The target is a DUF1488 family protein from Burkholderiaceae.

Target sequence: MDSTVDSVTGEQIQFTPAIYSEDDGVLFSAYDTSFGYHAFALSYEAACEHLGARNQEREQVLLAFQLNHPRIARAIRTKALPADGRRVVLEAADFA

Starting nanobody, numbered sequentially along the chain: EVQLVESGGGLVQAGGSLRLSCVASGITGILIGTAWYRQPPGNERDWVATIFGDIIIYADSVKGRFTVSRDNAKNTLYLQMNSLEPEDTATYYCWDEGKVIWGQGTLVTVSS

A model of the two together, with the target as the first chain:
């Protein structure tokens, strides 16, 4: 549908669908013209403490991810993204 | 365990085409996404394209020239590269988002 990463006027992070991982949090990836494509995880603590998840159940944390793309995008912009492609975890501190 | 093996690299003249393959073995569980990256000589790895379910995303520098496809029966991801330019010279790597693993790479050299 909309593939508008506007490289002329600004940047807009696009997100893949998220996957619930019992051990690893909410797994997703993001694309931006500045950093390319990178793998992330939203920690359960961050989802519950900052993004409105009532608990760590699948439905709650996936909804928290779905409803909070702007805050997640801001958190992403504060992180160093390793060149080896390893997944970056967004912790509660990244949303403080 | 999980392994990715790239193949199909080689020497090609500018304007030419190549098709790279990435064969995945030992994959279990969730496939979140699979991507192609490239590392030009003396430079860092650059993202090229990703396939995630039905979503395919390309870097601007290759859009319109490169096409990603997948053959699920063979656990193989393909990168069709057309209208190749010398700037496309690089080692091309396949990367699995779910397991965070890389293949060994396949060298593509585009001569002018």
């Amino acid at each position: 549908m909309d593939s508008t990463v506007d490289s002329v006027t600004g940047e807009q992070i696009q997100f893949t669908p998220a996957i619930y991982s019992e051990d690893d949090g909410v797994l997703f990836s993001a694309y931006d013209t500045s950093f390319g494509y990178h793998a992330f995880a939203l920690s359960y603590e961050a989802a519950c403490e900052h993004l409105g998840a009532r608990n760590q159940e699948r439905e709650q944390v996936l909804l928290a991810f779905q409803l909070n793309h702007p805050r997640i995008a801001r958190a992403i912009r504060t992180k160093a993204l390793p060149a080896d492609g390893r997944r970056v975890v967004l912790e509660a501190a990244d949303f403080a | 365990e999980v392994q990715l093996v790239e193949s199909g690299g080689g020497l090609v003249q500018a304007g030419g085409s190549l098709r790279l393959s990435c064969v995945a073995s030992g994959i279990t569980g969730i496939l979140i996404g699979t991507a192609w990256y490239r590392q030009p000589p003396g430079n860092e790895r650059d993202w090229v394209a990703t396939i995630f379910g039905d979503i395919i995303i390309y870097a601007d520098s290759v859009k319109g020239r490169f096409t990603v496809s997948r053959d699920n029966a063979k656990n193989t991801l393909y990168l069709q590269m057309n209208s190749l330019e010398p700037e496309d010279t690089a080692t091309y790597y396949c990367w699995d988002e779910g397991k965070v693993i890389w293949g060994q790479g396949t060298l593509v050299t585009v001569s002018s």

Every structure here is computed, and every effect reflects how a prediction model scores the interface, with nothing measured.

Binder F52, in CDR2, rests against target T16 and P17. What does F52W do?

Result: Predicted affinity is much higher, and this candidate becomes the parent sequence. Tryptophan keeps both contacts and adds target I19, so its larger ring probably covers more of this nonpolar patch.

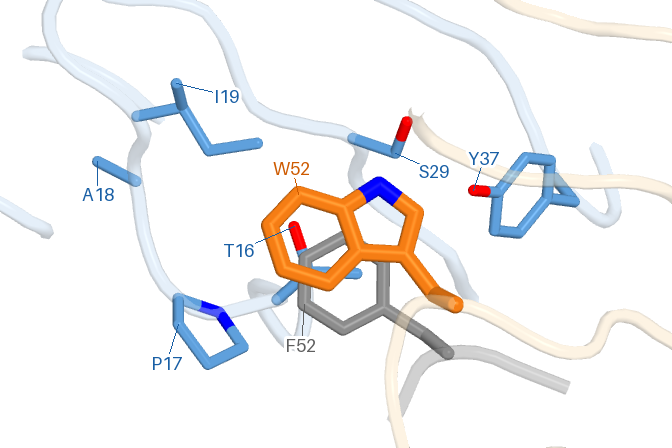
F52W near target T16, P17 and I19, with the old side chain gray, the new one orange and target residues blue. Here and below, any dashes link polar atoms that lie close in one sampled model; the discussion ignores those that don't recur across predictions.

Binder T50 touches target Y37, and binder V100 touches target R86. Binder E97 hydrogen-bonds to target S29 and Y37, lies against Y37 and A39, and forms a salt bridge with R87. How do T50Q, E97A and V100I fare together?

Result: The calculation strongly disfavors them, and the parent stays. No reliable binding mode emerges. Losing the glutamate's polar contacts is a plausible cause, though the three swaps cannot be separated.

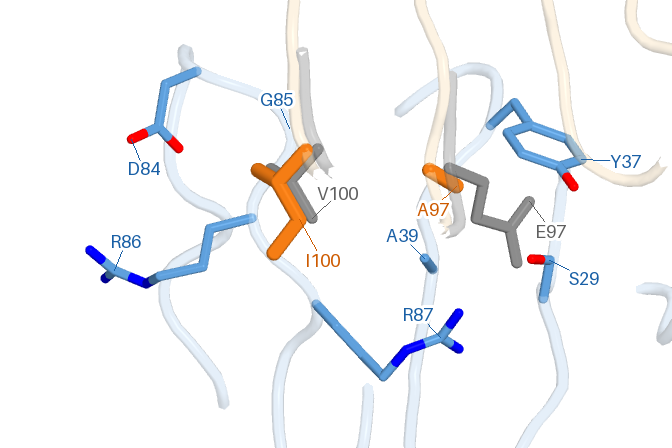
E97A and V100I laid onto the parent's pose, near target S29, Y37, R86 and R87.

What happens with V100Q alone, replacing the CDR3 valine that touches target R86?

Result: This is a far poorer predicted binder and is dropped. Glutamine meets target R87 instead, and the pose shifts. Binder Y37 loses its hydrogen bond to the backbone of target Y37, and binder W95 leaves target Y37 and G85. The rearrangement may cost more than the new contact supplies.

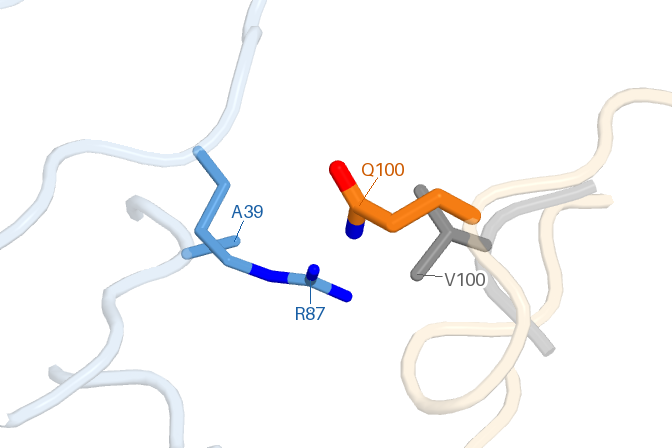
V100Q near target A39 and R87, with the old binder laid onto the new pose.

In CDR3, binder E97 makes polar contacts with target S29, Y37 and R87. What is the effect of E97L?

Result: The candidate is far inferior by the score, has no dependable pose, and is set aside. Leucine's side chain offers neither hydrogen bonds nor charge, suggesting that this site needs a polar partner.

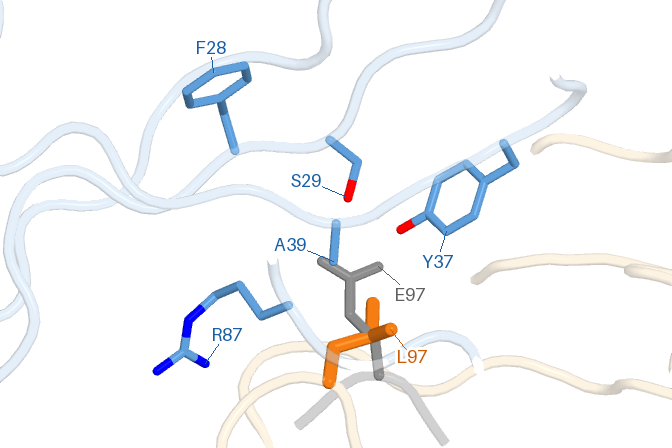
E97L beside target S29, Y37, A39 and R87.

Binder I57, in CDR2, leans on target Y31. How does I57W compare?

Result: The modelled interaction gets weaker, so isoleucine stays. Tryptophan reaches target Q14, T16, Y31 and Y37, but binder E97 loses its salt bridge to target R87. The bulky ring may disturb the fit elsewhere.

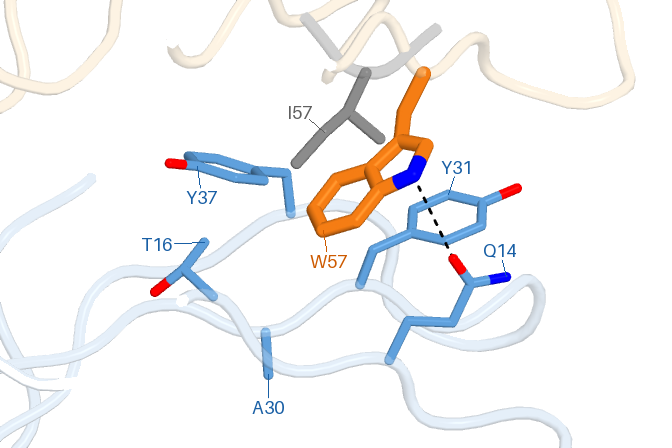
I57W among target Q14, T16, Y31 and Y37.

Binder T50 contacts target Y37, binder I57 contacts target Y31, and binder W95 contacts target Y37 and G85. What follows from combining T50V, I57V and W95Y?

Result: Predicted affinity is much lower, and none is kept. The model cannot place the binder with confidence, so no contacts are available to show which swap is responsible.

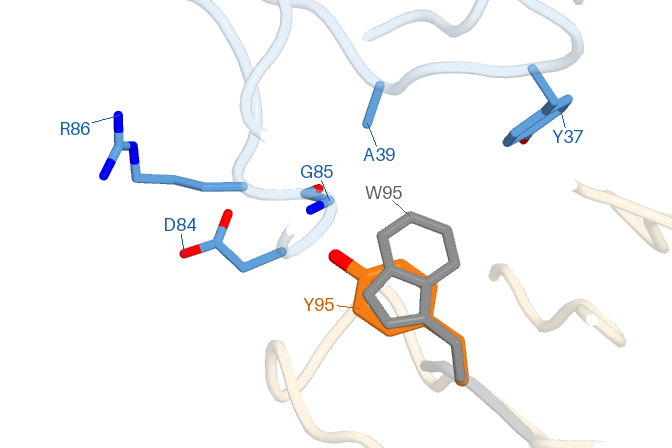
W95Y laid onto the parent's pose, near target Y37 and G85.

What does I57M do to the isoleucine lying against target Y31?

Result: The swap is heavily disfavored by the calculation and discarded, with no trustworthy pose. Since methionine and tryptophan are both nonpolar, isoleucine's compact, branched shape may be what suits this spot.

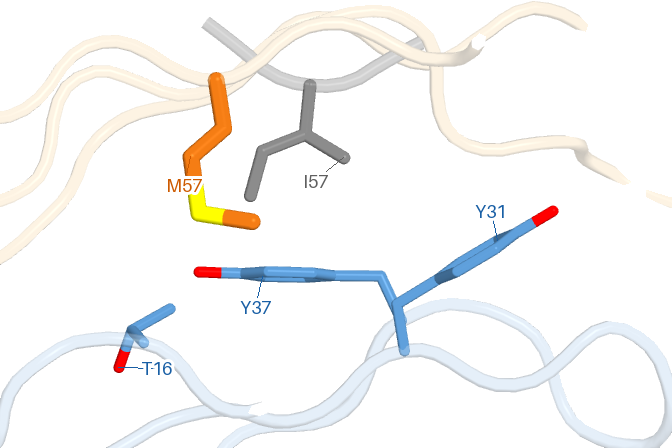
I57M near target T16, Y31 and Y37.

Binder I32, in CDR1, touches target I19, binder W95 touches target Y37 and G85, and binder E97 bonds to target S29, Y37 and R87. How does a candidate with I32W, W95S and E97N perform?

Result: It is a much poorer predicted binder, and the parent stands. No convincing pose is found. Asparagine is shorter than glutamate and uncharged, which may matter, but the other swaps could also contribute.

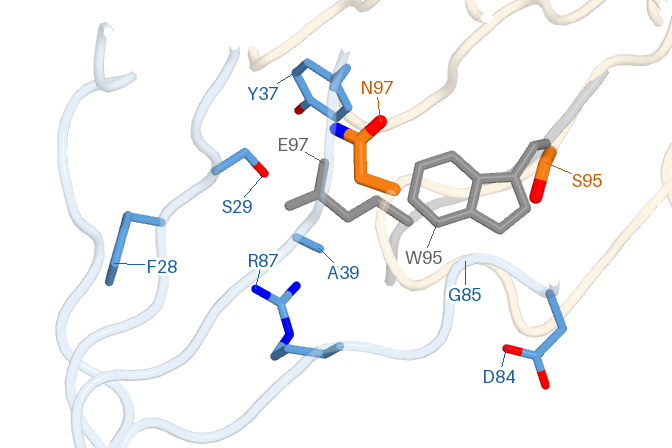
E97N and W95S laid onto the parent's pose, near target S29, Y37, G85 and R87.

Binder T50 and E97 both meet target Y37, with E97 also bonding to target S29 and R87, while binder V100 meets target R86. What comes of T50I, E97F and V100S?

Result: The modelled interaction gets far weaker, and the set is rejected. The binder's placement is again uncertain. A nonpolar residue at 97 is a likely contributor, given E97L.

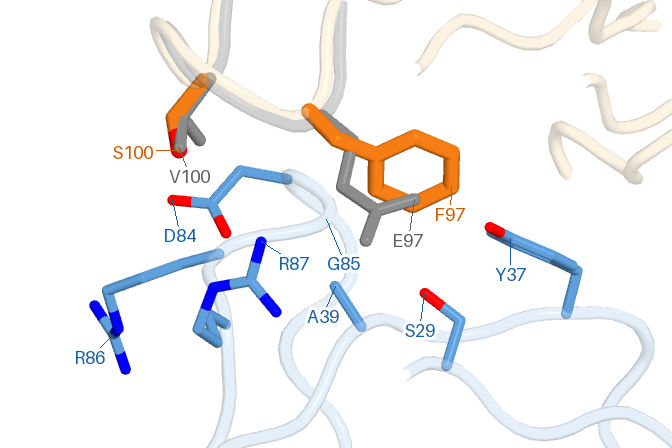
E97F and V100S laid onto the parent's pose, near target S29, Y37, R86 and R87.

Binder I55 touches target P17, binder G98 has no consistent contact, and binder V100 touches target R86. What do I55L, G98L and V100Q do together?

Result: The candidate is superior by the score and becomes the parent sequence. Binder L55 meets target T16 and Y31, and binder I57 gains target Y37. Binder L98 covers target I19 and hydrogen-bonds through its backbone to target R87, while binder Q100 lies against R87 and bonds to its backbone.

These gains apparently outweigh the loss of E97's salt bridge and of the links from binder Y37 and W95 to target Y37. No single swap can be credited, and V100Q's poor showing alone suggests that it depends on its companions.

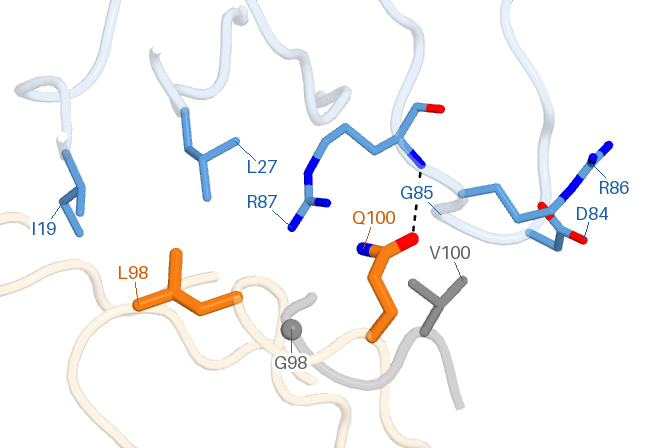
V100Q and G98L near target I19, L27, R86 and R87.

Binder W52 now touches target T16, P17, I19 and F28 and hydrogen-bonds to the P17 backbone. What is the effect of W52F?

Result: Predicted affinity is lower, so tryptophan remains. Phenylalanine loses target F28 and, having no ring NH, the hydrogen bond. Both size and a donor probably count here.

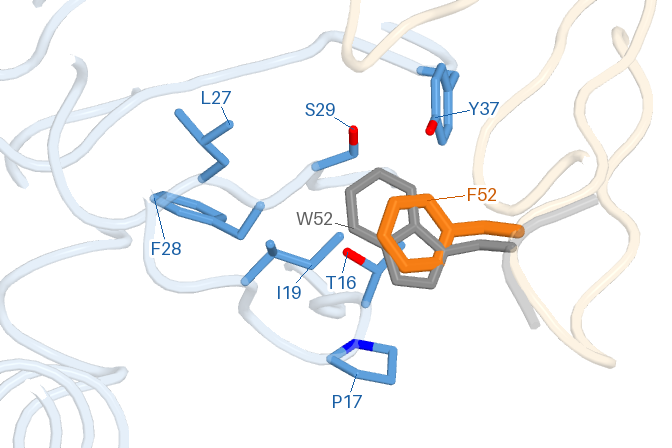
W52F near target T16, P17, I19 and F28.

Binder T50, in CDR2, sits against target Y37. How does T50F fare?

Result: It is far inferior by the score and is not kept. The ring touches target T16 and Y37, binder I32 gains target I19, and binder W52 gains target S29. However, binder I57 loses target Y37, hinting that the ring crowds its neighbor.

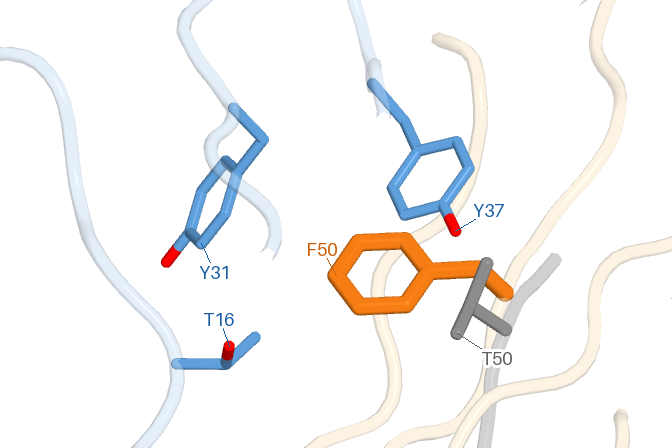
T50F beside target T16, Y31 and Y37.

Binder I32 makes no lasting target contact in this parent. What does I32M do?

Result: Predicted affinity is essentially unchanged, and the parent is retained. Methionine reaches target I19, which may add little because binder W52 and L98 already cover it.

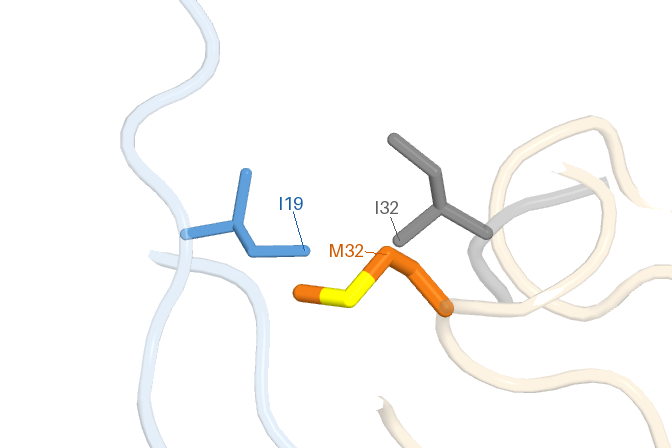
I32M near target I19.

What happens when T50W replaces the threonine against target Y37?

Result: The calculation strongly disfavors it, and threonine stays. No credible pose forms. Together with T50F, this suggests too little room for an aromatic ring.

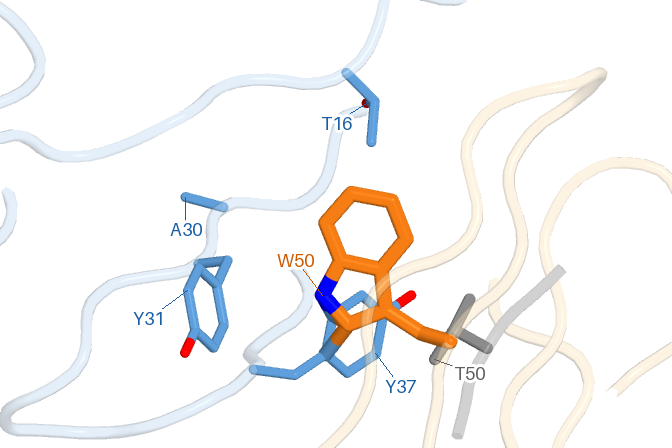
T50W near target T16, Y31 and Y37.

Binder L55, in CDR2, contacts target T16 and Y31. How does L55V compare?

Result: The modelled interaction gets much weaker, so the swap is dropped. Valine touches only target P17. Binder W52 gains target L27, but binder I57, L98 and W102 lose links to target Y37, R87 and D84, respectively. The shorter side chain may let the whole binder settle differently.

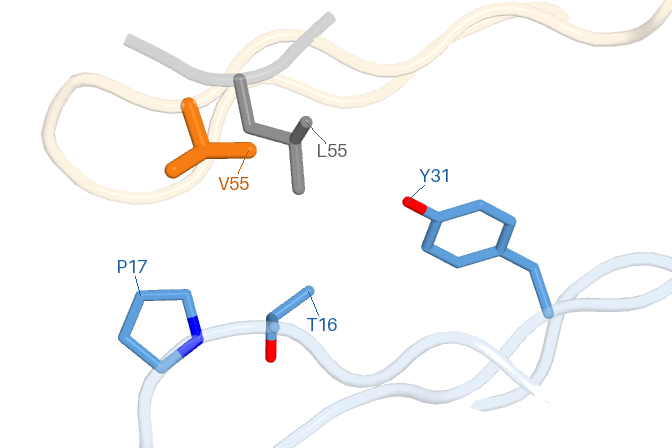
L55V near target T16, P17 and Y31.

With the same leucine on target T16 and Y31, what does L55Y do?

Result: This is a poorer predicted binder, and leucine is kept. Tyrosine meets target T16 and P17. New contacts appear, including a hydrogen bond from binder T50 to target Y37, but binder I57 loses target Y31 and binder E97 loses target A39. Leucine's intermediate size seems to fit better than valine or tyrosine.

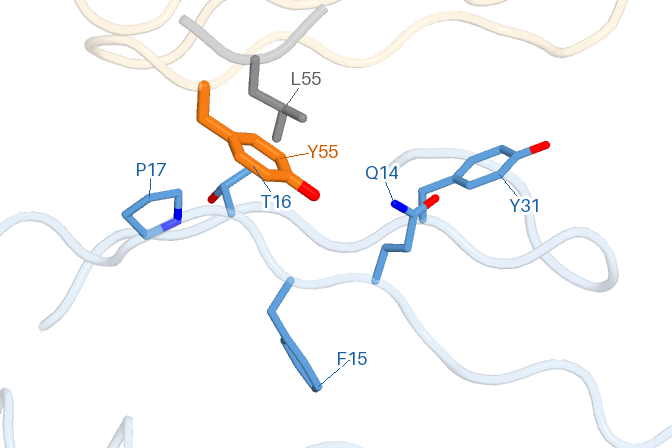
L55Y near target T16, P17 and Y31.

Binder W52 spans target T16, P17, I19 and F28, and binder L55 touches target T16 and Y31. Binder L98 touches target I19 and bonds to R87. What follows from W52N, L55R and L98F?

Result: Predicted affinity is far lower, leaving the parent in place. Binder N52 retains only target T16, binder R55 hydrogen-bonds to target Y31, and binder F98 touches target I19 and L27 without the R87 bond. Losing tryptophan's broad coverage probably contributes, though it is not isolated here.

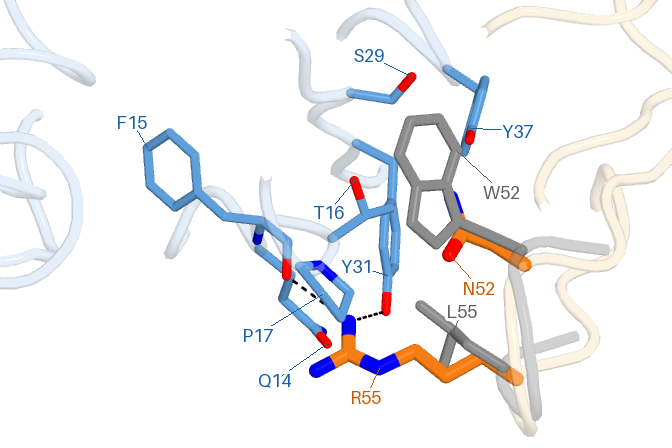
W52N and L55R near target T16, P17 and Y31.

Binder W95, in CDR3, rests on target G85. What is the effect of W95V?

Result: The swap is favored by the calculation and joins the parent sequence. Valine has no steady target contact, but binder R45 now lies against target D84 and bonds to its backbone, and binder I32 regains target I19. Binder E97 gives up its bond to target S29 and its packing with Y37 and A39. Removing bulk may let the framework approach the target loop containing D84.

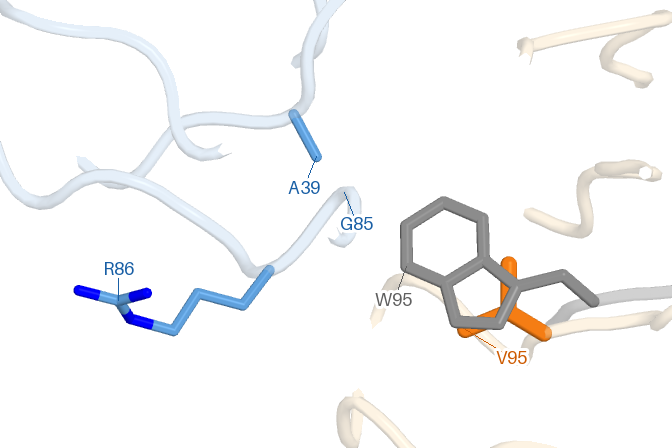
W95V near target A39, G85 and R86.

Binder W52 now covers target T16, I19, L27, F28 and S29 and bonds to the P17 backbone. Binder D54 has no stable contact, while binder L98 touches target I19 and L27 and bonds to R87. How do W52Y, D54E and L98F fare?

Result: The candidate is far inferior by the score and is discarded. It has no reliable pose. Replacing tryptophan is a plausible cause, given W52F, but the blame cannot be assigned to one swap.

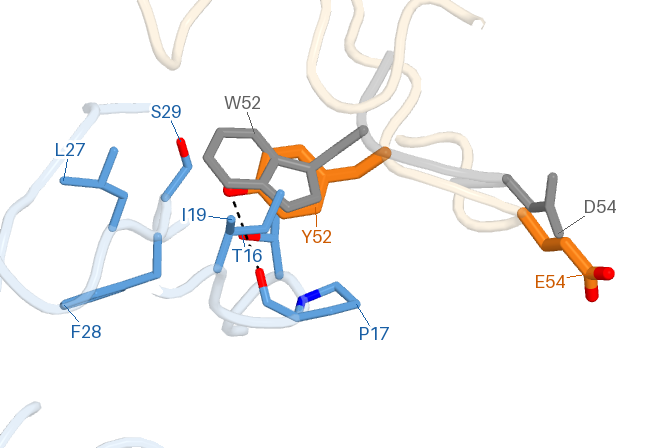
W52Y and D54E near target T16, P17, I19, L27, F28 and S29.

The best design carries F52W, I55L, W95V, G98L and V100Q. It is a far better predicted binder than the start, with a confidently modelled interface.

Final sequence: EVQLVESGGGLVQAGGSLRLSCVASGITGILIGTAWYRQPPGNERDWVATIWGDLIIYADSVKGRFTVSRDNAKNTLYLQMNSLEPEDTATYYCVDELKQIWGQGTLVTVSS

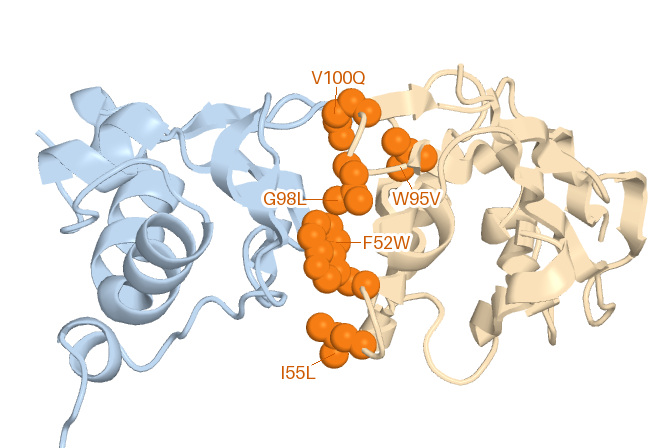
The final complex, with the target pale blue, the binder pale orange and side chains that differ from the start as orange spheres.

Against this target, the predictions favor tryptophan at binder position 52, covering target T16, I19, L27, F28 and S29 and bonding to the P17 backbone. Around it they favor medium aliphatic side chains at binder 55 and 57, with leucine on target T16 and isoleucine on target Y31. Target Y37 is best served by a small threonine at binder 50 and a glutamate at 97, both hydrogen-bonding to it.

Binder L98, on target I19 and L27, and binder Q100 both bond to target R87, but they are supported only as a set with L55. Valine is preferred to tryptophan at binder 95, with framework residues E44, R45, Y37 and W102 meeting the target loop from A83 to G85.

The calculations argue against aromatic rings at binder 50, smaller residues at 52, valine or tyrosine at 55, methionine or tryptophan at 57, a nonpolar residue at 97, and V100Q alone. Extra contacts are favored only when the rest of the interface still fits.